# Substitutions in a minibinder against a LuxR-family regulator

The starting design is a helical, 66-residue minibinder modeled against a LuxR-family two-component transcriptional regulator from Pseudomonadota.

Target sequence: MNAQTMSATSTKGEAPRGLPGKGPVGKDEASVSPVLVIDDHPIVLQGCRRVLEDAGIETVVEATGVVAGYRAFHRMRPQVVICDLTFQGSGLAGLALIRRMRAIEPETRVLVFSMHNDPVIVSRALEAGALGYVLKDHASNELFQAFERVRAGEVFLDRRLATEVAMLRADPRRTPETQLTPREQQILARLAQGKSYGAIAADLSVSYKTVTNACSQMRQKLRVRTLAELIHVAVTQAQRQG

Starting binder: MKLTDEQLDEWYEAYMRTADDEDILEAFGELSEENQERLFSFAMRVYGGDDAEALLDKLFEYLARR

Predicted structure:
Amino acid sequence: MNAQTMSATSTKGEAPRGLPGKGPVGKDEASVSPVLVIDDHPIVLQGCRRVLEDAGIETVVEATGVVAGYRAFHRMRPQVVICDLTFQGSGLAGLALIRRMRAIEPETRVLVFSMHNDPVIVSRALEAGALGYVLKDHASNELFQAFERVRAGEVFLDRRLATEVAMLRADPRRTPETQLTPREQQILARLAQGKSYGAIAADLSVSYKTVTNACSQMRQKLRVRTLAELIHVAVTQAQRQG
Amino acid sequence: MKLTDEQLDEWYEAYMRTADDEDILEAFGELSEENQERLFSFAMRVYGGDDAEALLDKLFEYLARR
Repeated sequence: MNAQTMSATSTKGEAPRGLPGKGPVGKDEASVSPVLVIDDHPIVLQGCRRVLEDAGIETVVEATGVVAGYRAFHRMRPQVVICDLTFQGSGLAGLALIRRMRAIEPETRVLVFSMHNDPVIVSRALEAGALGYVLKDHASNELFQAFERVRAGEVFLDRRLATEVAMLRADPRRTPETQLTPREQQILARLAQGKSYGAIAADLSVSYKTVTNACSQMRQKLRVRTLAELIHVAVTQAQRQG
Repeated sequence: MKLTDEQLDEWYEAYMRTADDEDILEAFGELSEENQERLFSFAMRVYGGDDAEALLDKLFEYLARR
């Protein structure tokens, strides 16, 4: 809450301190740097706070959205950020946030704490600059271990996820379309038919928001940036199938 | 007041067509914090990460001036 204190800490951490990008960290070993946690679920924030307090962190700042998280980051310039990937059901907004935080402060160490176990999404988080990735459905001890390693500048990634990401990247024949869920495939097929989001929602008996969220996730999985590009993929796939 | 998706889309289209960064920053700053979050989430959902990152950069620039 004390923004003036966070600003001073951030300024002190950027210029003179010999952080990993500028040399070894040793100057503040007796002090505990603040940690920023960004997640739109209060119970997740409470769990993270408990883990961080057990690790000896005295100052934990919480933010419940991407804009709020970025504002907190601006004030604090924290050494470590724990960050979710999805906010308010809107695709992978956390990836954008990670990229921007890392662009401003390359020494910021980001630990992703996410429900997403899809290796395409994990790969995108690592490409955005995340140093660690932990699944929310795992035990709190994994979060503690991950935090300790990420704070030390070390990578943390579960061996199964690491293997899946490595295999995804090594196999040029695997296309992003093979990573789509059945619901995403249903929506993609209807985009190829020229249907609007509203028509798709009606066809599948789901909310408009469900369709928009699925399309957002498909764009990330298929590495396309716009709806028009997604429709192009859909049409190309339908022509191949039929 | 909570903006609808249609209002967010209209705001986004108008904002993205403006060449004057000061007008863009002023307009963004006039949105409530709730609507700033909703606009960013909408842009990520509908237009993709690059457009959302552009908004985040403008917000960061706005905060740096204040």

The binder docks through its third and fourth helices. From helix 3, Glu33 and Gln36 engage target Arg71, Glu37 hydrogen-bonds to the target backbone from Val66 to Ala68, and Phe40 rests on target Val66. From helix 4, Leu56 and Phe60 cover a largely hydrophobic surface around target Tyr70, while Glu53 and Asp57 form salt bridges with target Arg99 and Arg100.

All structures and binding effects here are computed, and none has been tested experimentally. Each design is compared with its parent, the best design up to that point. Residues mentioned with numbers below 65 are the binder's, and the rest are the target's.

## 1. Gln36→Asn and Arg45→Glu

There is reason to expect that Gln36→Asn with Arg45→Glu weakens binding, so the parent stays. In the parent, these helix 3 residues hydrogen-bond to target Arg71 and to Thr212 and Arg219, respectively. The variant cannot be placed reliably. A shorter amide may not reach Arg71, but the charge reversal could equally be responsible.

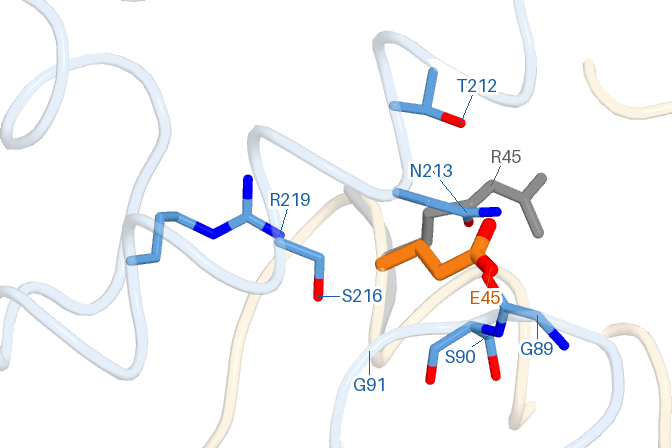
Arg45→Glu overlaid on the parent's pose near target Thr212 and Arg219, with the old side chain gray, the new one orange and target residues blue. The close-ups each come from a single predicted structure, whose polar contacts are dashed; only those that persist from model to model count as bonds in the text.

## 2. Lys2→Arg and Glu53→Trp

Our model suggests that Lys2→Arg with Glu53→Trp enhances recognition, and both carry forward. Position 2, in a loop, makes no lasting target contact either way. Glu53 touches target Ala96 and pairs with Arg99, whereas Trp53 spreads across Val66, Tyr70, Ala96, Leu97 and Arg100.

The binder shifts: Ser41 meets target Gly89, Asp57 hydrogen-bonds to Tyr70, and Leu59 and Leu63 lose their contacts. Burying a broad aromatic ring probably outweighs the lost salt bridge, although this pair does not isolate it.

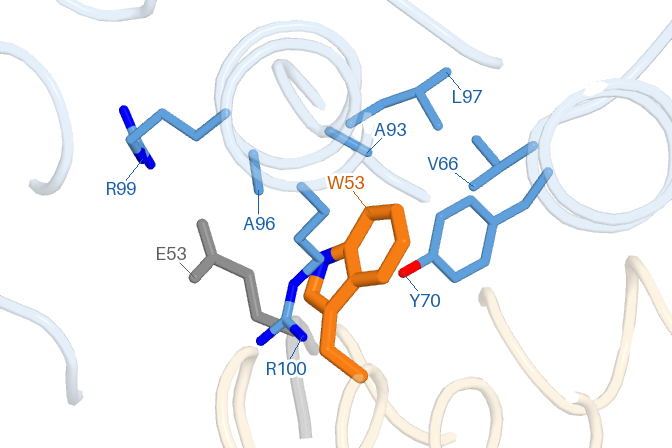
Glu53→Trp among target Val66, Tyr70, Ala96, Leu97, Arg99 and Arg100.

## 3. Phe40→Leu

Tried Phe40→Leu; binding drops sharply, per model, and the parent stays. Phe40 lies against target Val66, Val67 and Ser90, and with leucine no dependable pose emerges. Hydrophobicity alone seems insufficient here, perhaps because the site needs a flat ring.

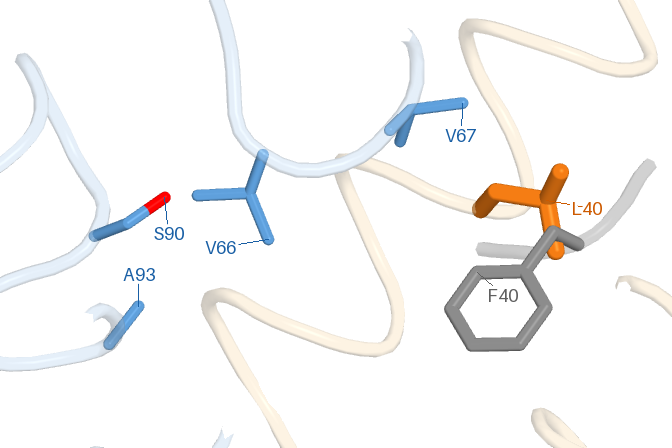
Phe40→Leu beside target Val66, Val67, Ser90 and Ala93.

## 4. Arg45→Val and Leu56→Ala

The mutant with Arg45→Val and Leu56→Ala has greatly diminished predicted binding and is set aside. Arg45 only grazes target Gly89 and Thr212 in the parent, while Leu56 sits against Val67 and Tyr70. The variant's placement is uncertain. Trimming leucine to a methyl group plausibly leaves a gap, though Val45 may contribute.

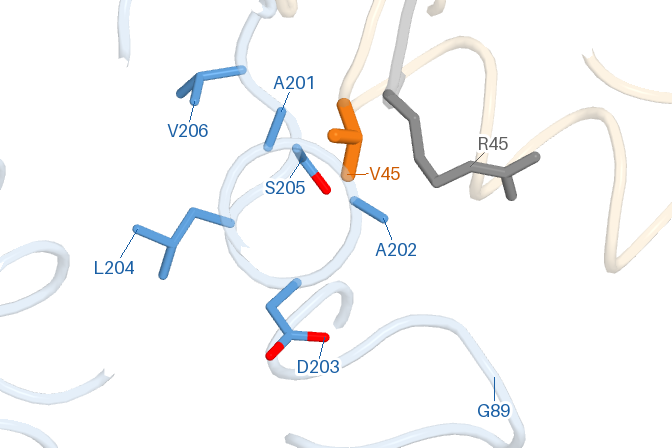
Arg45→Val with target Gly89 and the stretch from Ala201 to Val206.

## 5. Phe60→Tyr

There is reason to expect that Phe60→Tyr strengthens binding, making this the new parent. The ring keeps its contacts with target Tyr70, Arg71 and His74 and adds a hydrogen bond to Arg71. That bond may explain the gain, even as Glu37 loses its packing against Val66.

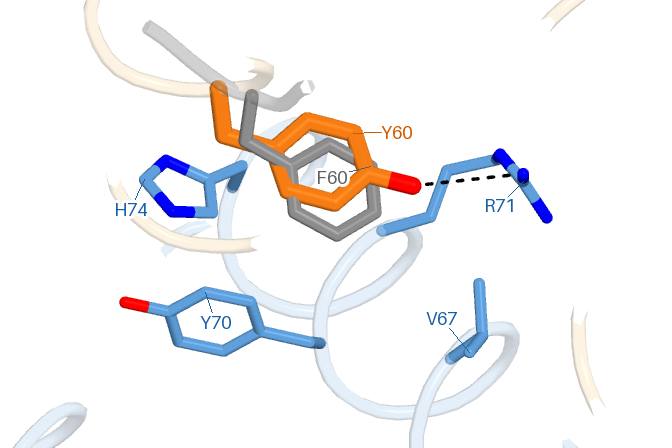
Phe60→Tyr next to target Tyr70, Arg71 and His74.

## 6. Leu59→Tyr and Tyr60→Phe

Our model suggests that Leu59→Tyr with Tyr60→Phe improves recognition, and both carry forward. Phe60 retains the ring contacts but gives up the hydrogen bond to target Arg71. The pose moves, and binder Phe28 leaves Val67.

The result differs from design 2 only at position 59, which points to Tyr59 as beneficial. Neither leucine nor tyrosine there holds a persistent target contact, so the reason is unclear.

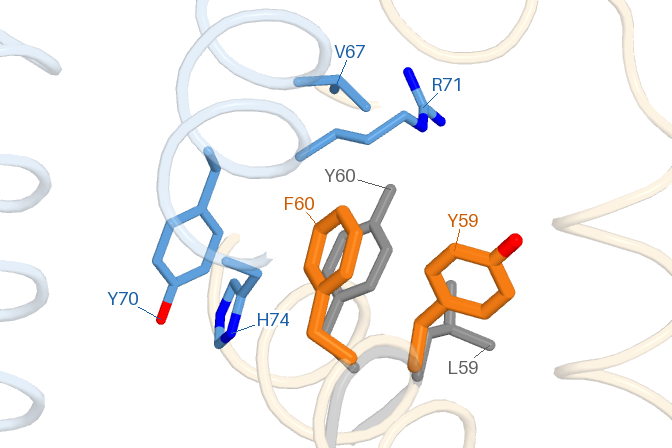
Leu59→Tyr and Tyr60→Phe near target Val67, Tyr70, Arg71 and His74, with the parent overlaid on the new pose.

## 7. Asp50→Tyr and Phe60→Leu

Tried Asp50→Tyr with Phe60→Leu; binding falls, per model, so neither is kept. Position 50 is off the interface before and after. Leu60 still touches target Tyr70, Arg71 and His74, and the shifted binder even gains contacts with Val66 and Val67. Leucine may fit these flat side chains less well than a ring does, but the contacts alone do not explain the decline.

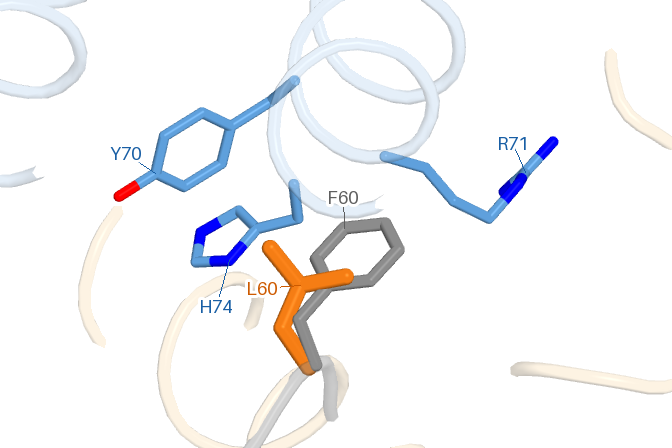
Phe60→Leu beside target Tyr70, Arg71 and His74, with the parent overlaid on the new pose.

## 8. Trp53→Glu and Leu56→Ile

For the mutant with Trp53→Glu and Leu56→Ile, predicted binding is much diminished, and the parent stays. Both original residues press on target Tyr70, and without them the model finds no convincing arrangement. Glutamate cannot replace tryptophan's nonpolar surface, and β-branched isoleucine may pack differently from leucine. Either could matter.

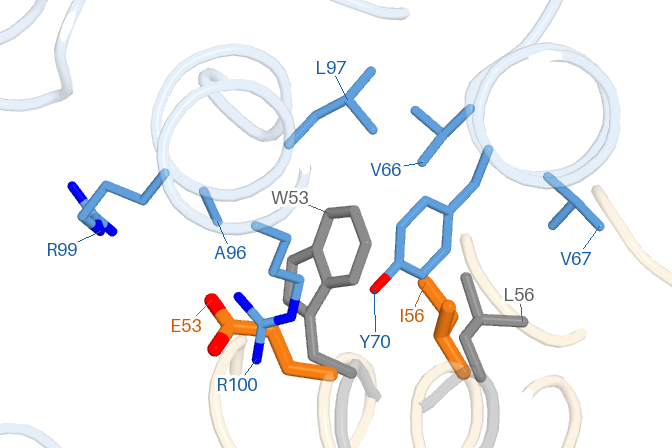
Trp53→Glu and Leu56→Ile overlaid on the parent's pose near target Val66, Val67, Tyr70, Leu97 and Arg100.

## 9. Asp57→Ser and Phe60→Thr

There is reason to expect that Asp57→Ser with Phe60→Thr makes binding much weaker, so both are dropped. Ser57 hydrogen-bonds to target Arg100 but loses aspartate's salt bridge and its bond to Tyr70. Thr60 reaches Tyr70 and His74 but not Arg71, which Tyr59 contacts as the pose shifts. Losing both a charge and a ring probably loosens helix 4.

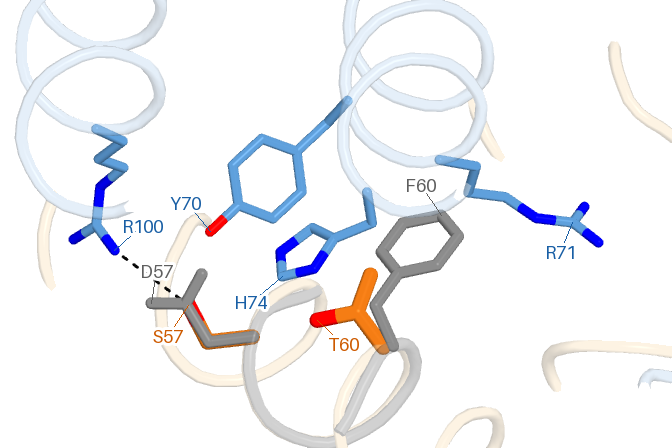
Asp57→Ser and Phe60→Thr near target Tyr70, Arg71, His74 and Arg100, with the parent overlaid on the new pose.

## 10. Tyr12→Phe

Our model suggests that Tyr12→Phe enhances recognition, and it enters the parent. Neither residue at this helix 1 position has a stable target contact, yet the pose changes. Removing the hydroxyl might alter the binder's own packing, but the interface offers no explanation.

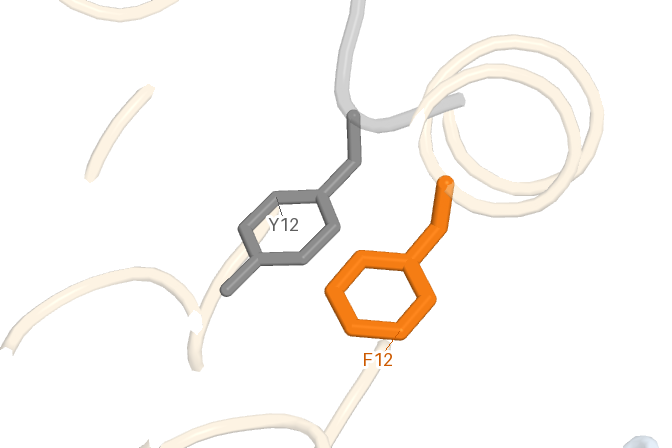
Tyr12→Phe, with no target residue close enough to show.

## 11. Glu13→Pro

Tried Glu13→Pro; binding drops, per model, and Glu13 stays. This position also lies away from the target, with either residue. Proline lacks the backbone hydrogen-bond donor that a helix uses, so a distorted helix 1 may underlie the accompanying shift in pose.

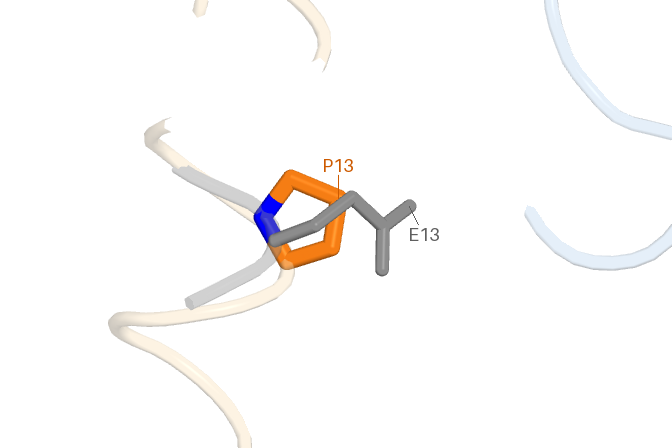
Glu13→Pro with the parent overlaid on the new pose and no target residue near enough to show.

## 12. Tyr59→Val

The Tyr59→Val mutant has sharply diminished predicted binding and is discarded. Tyr59 merely brushes target Arg71, and valine makes no sustained contact. As the binder shifts, Phe28 gains Val67, but Met44 loses Ser90, Trp53 loses Ala93, and Asp57 stops packing against Arg100. Tyrosine may therefore act indirectly, supporting the orientation of the interface helices.

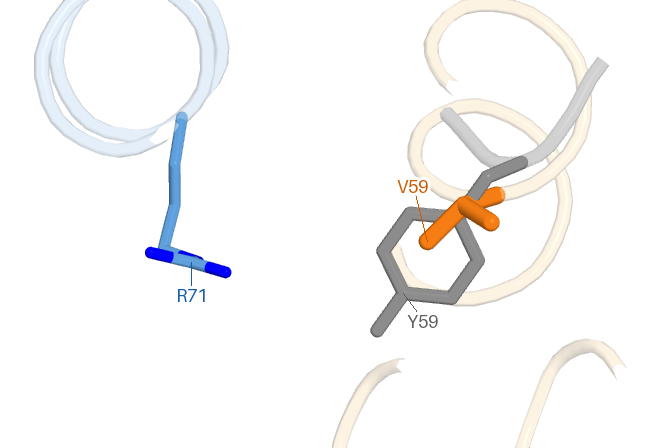
Tyr59→Val near target Arg71.

## 13. Phe40→His and Phe60→Ala

There is reason to expect that Phe40→His with Phe60→Ala weakens binding, leaving the parent in place. His40 preserves the contacts with target Val66 and Val67, consistent with a ring suiting that site. Ala60 keeps only His74, losing Tyr70 and Arg71. The repositioned binder gains a salt bridge from Glu33 to Arg71 but loses contacts with Gly89, Ser90 and Ala93. The two substitutions' effects cannot be separated.

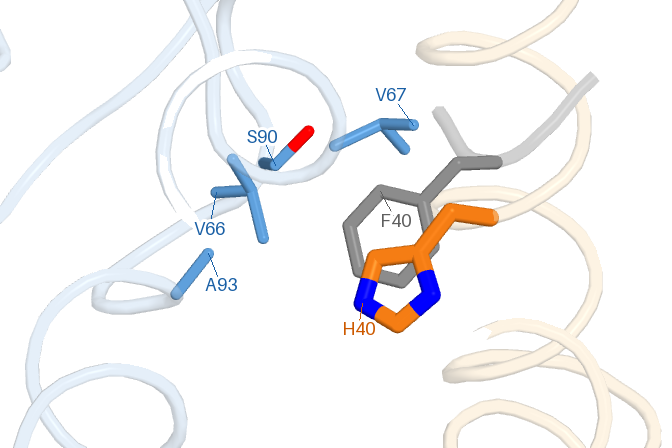
Phe40→His beside target Val66, Val67, Ser90 and Ala93.

## 14. Glu33→Gln and Gln36→Thr

Our model suggests that Glu33→Gln with Gln36→Thr severely hinders recognition, so neither is retained. Glu33's faint contact and Gln36's hydrogen bond with target Arg71 both disappear. The pose shifts, and Glu37 loses its contact with Gly65 and its backbone bonds to Val66 and Val67. The original pair may help hold Glu37 in position.

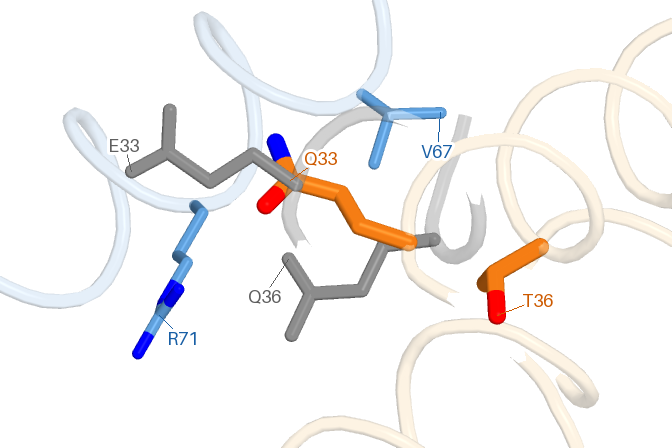
Glu33→Gln and Gln36→Thr near target Val67 and Arg71.

## 15. Met44→Leu and Trp53→Gln

Tried Met44→Leu with Trp53→Gln; binding falls steeply, per model, and the parent stays. Met44 rests on target Ser90 and Ala93, adjoining the patch that Trp53 covers. The variant has no trustworthy docking position. As in design 8, losing tryptophan is a likely cause, though it is again accompanied by another substitution.

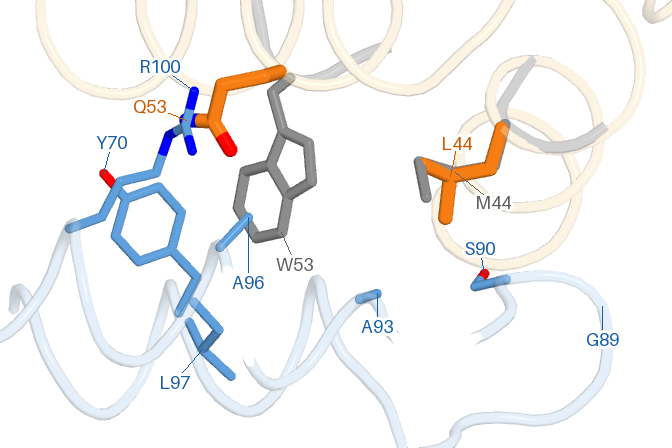
Met44→Leu and Trp53→Gln overlaid on the parent's pose near target Tyr70, Ser90, Ala93, Leu97 and Arg100.

## The resulting binder and what the target favors

Design 10 is the best overall, carrying Lys2→Arg, Tyr12→Phe, Glu53→Trp and Leu59→Tyr. Its interface is modeled confidently, and its predicted binding is far better than the starting design's.

Final binder: MRLTDEQLDEWFEAYMRTADDEDILEAFGELSEENQERLFSFAMRVYGGDDAWALLDKYFEYLARR

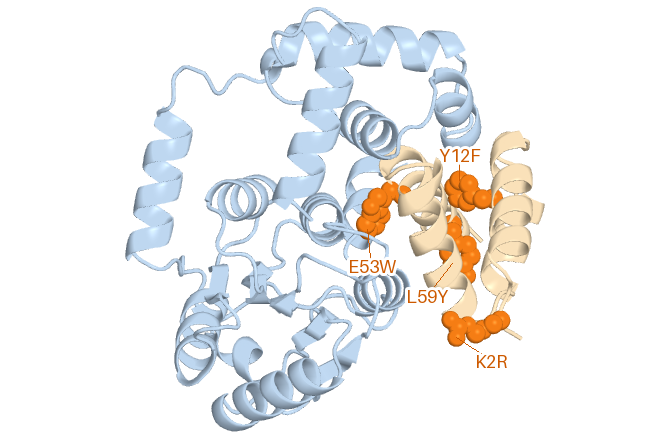
The final complex, with the target pale blue, the binder pale orange and side chains that differ from the start as orange spheres.

The predictions favor broad hydrophobic coverage of the target surface around Val66, Val67, Tyr70 and Leu97, supplied by Trp53, Phe40 and Leu56. Met44 extends that coverage to target Ser90 and Ala93. An aromatic ring at position 60, phenylalanine or tyrosine, suits target Tyr70, Arg71 and His74.

Around these residues, the modeled interface favors polar side chains with the right reach and charge: Gln36 for target Arg71, Glu37 for the backbone from Val66 to Ala68, and Asp57 for Tyr70 and Arg100. Tyr59 and Phe12 are also preferred despite little or no direct contact.

The predictions argue against leucine at 40, valine at 59 and proline at 13. With less certainty, because those substitutions come in pairs, they also disfavor a smaller polar residue at 53, replacing Leu56, shortening Gln36, neutralizing Asp57 and removing the ring at 60.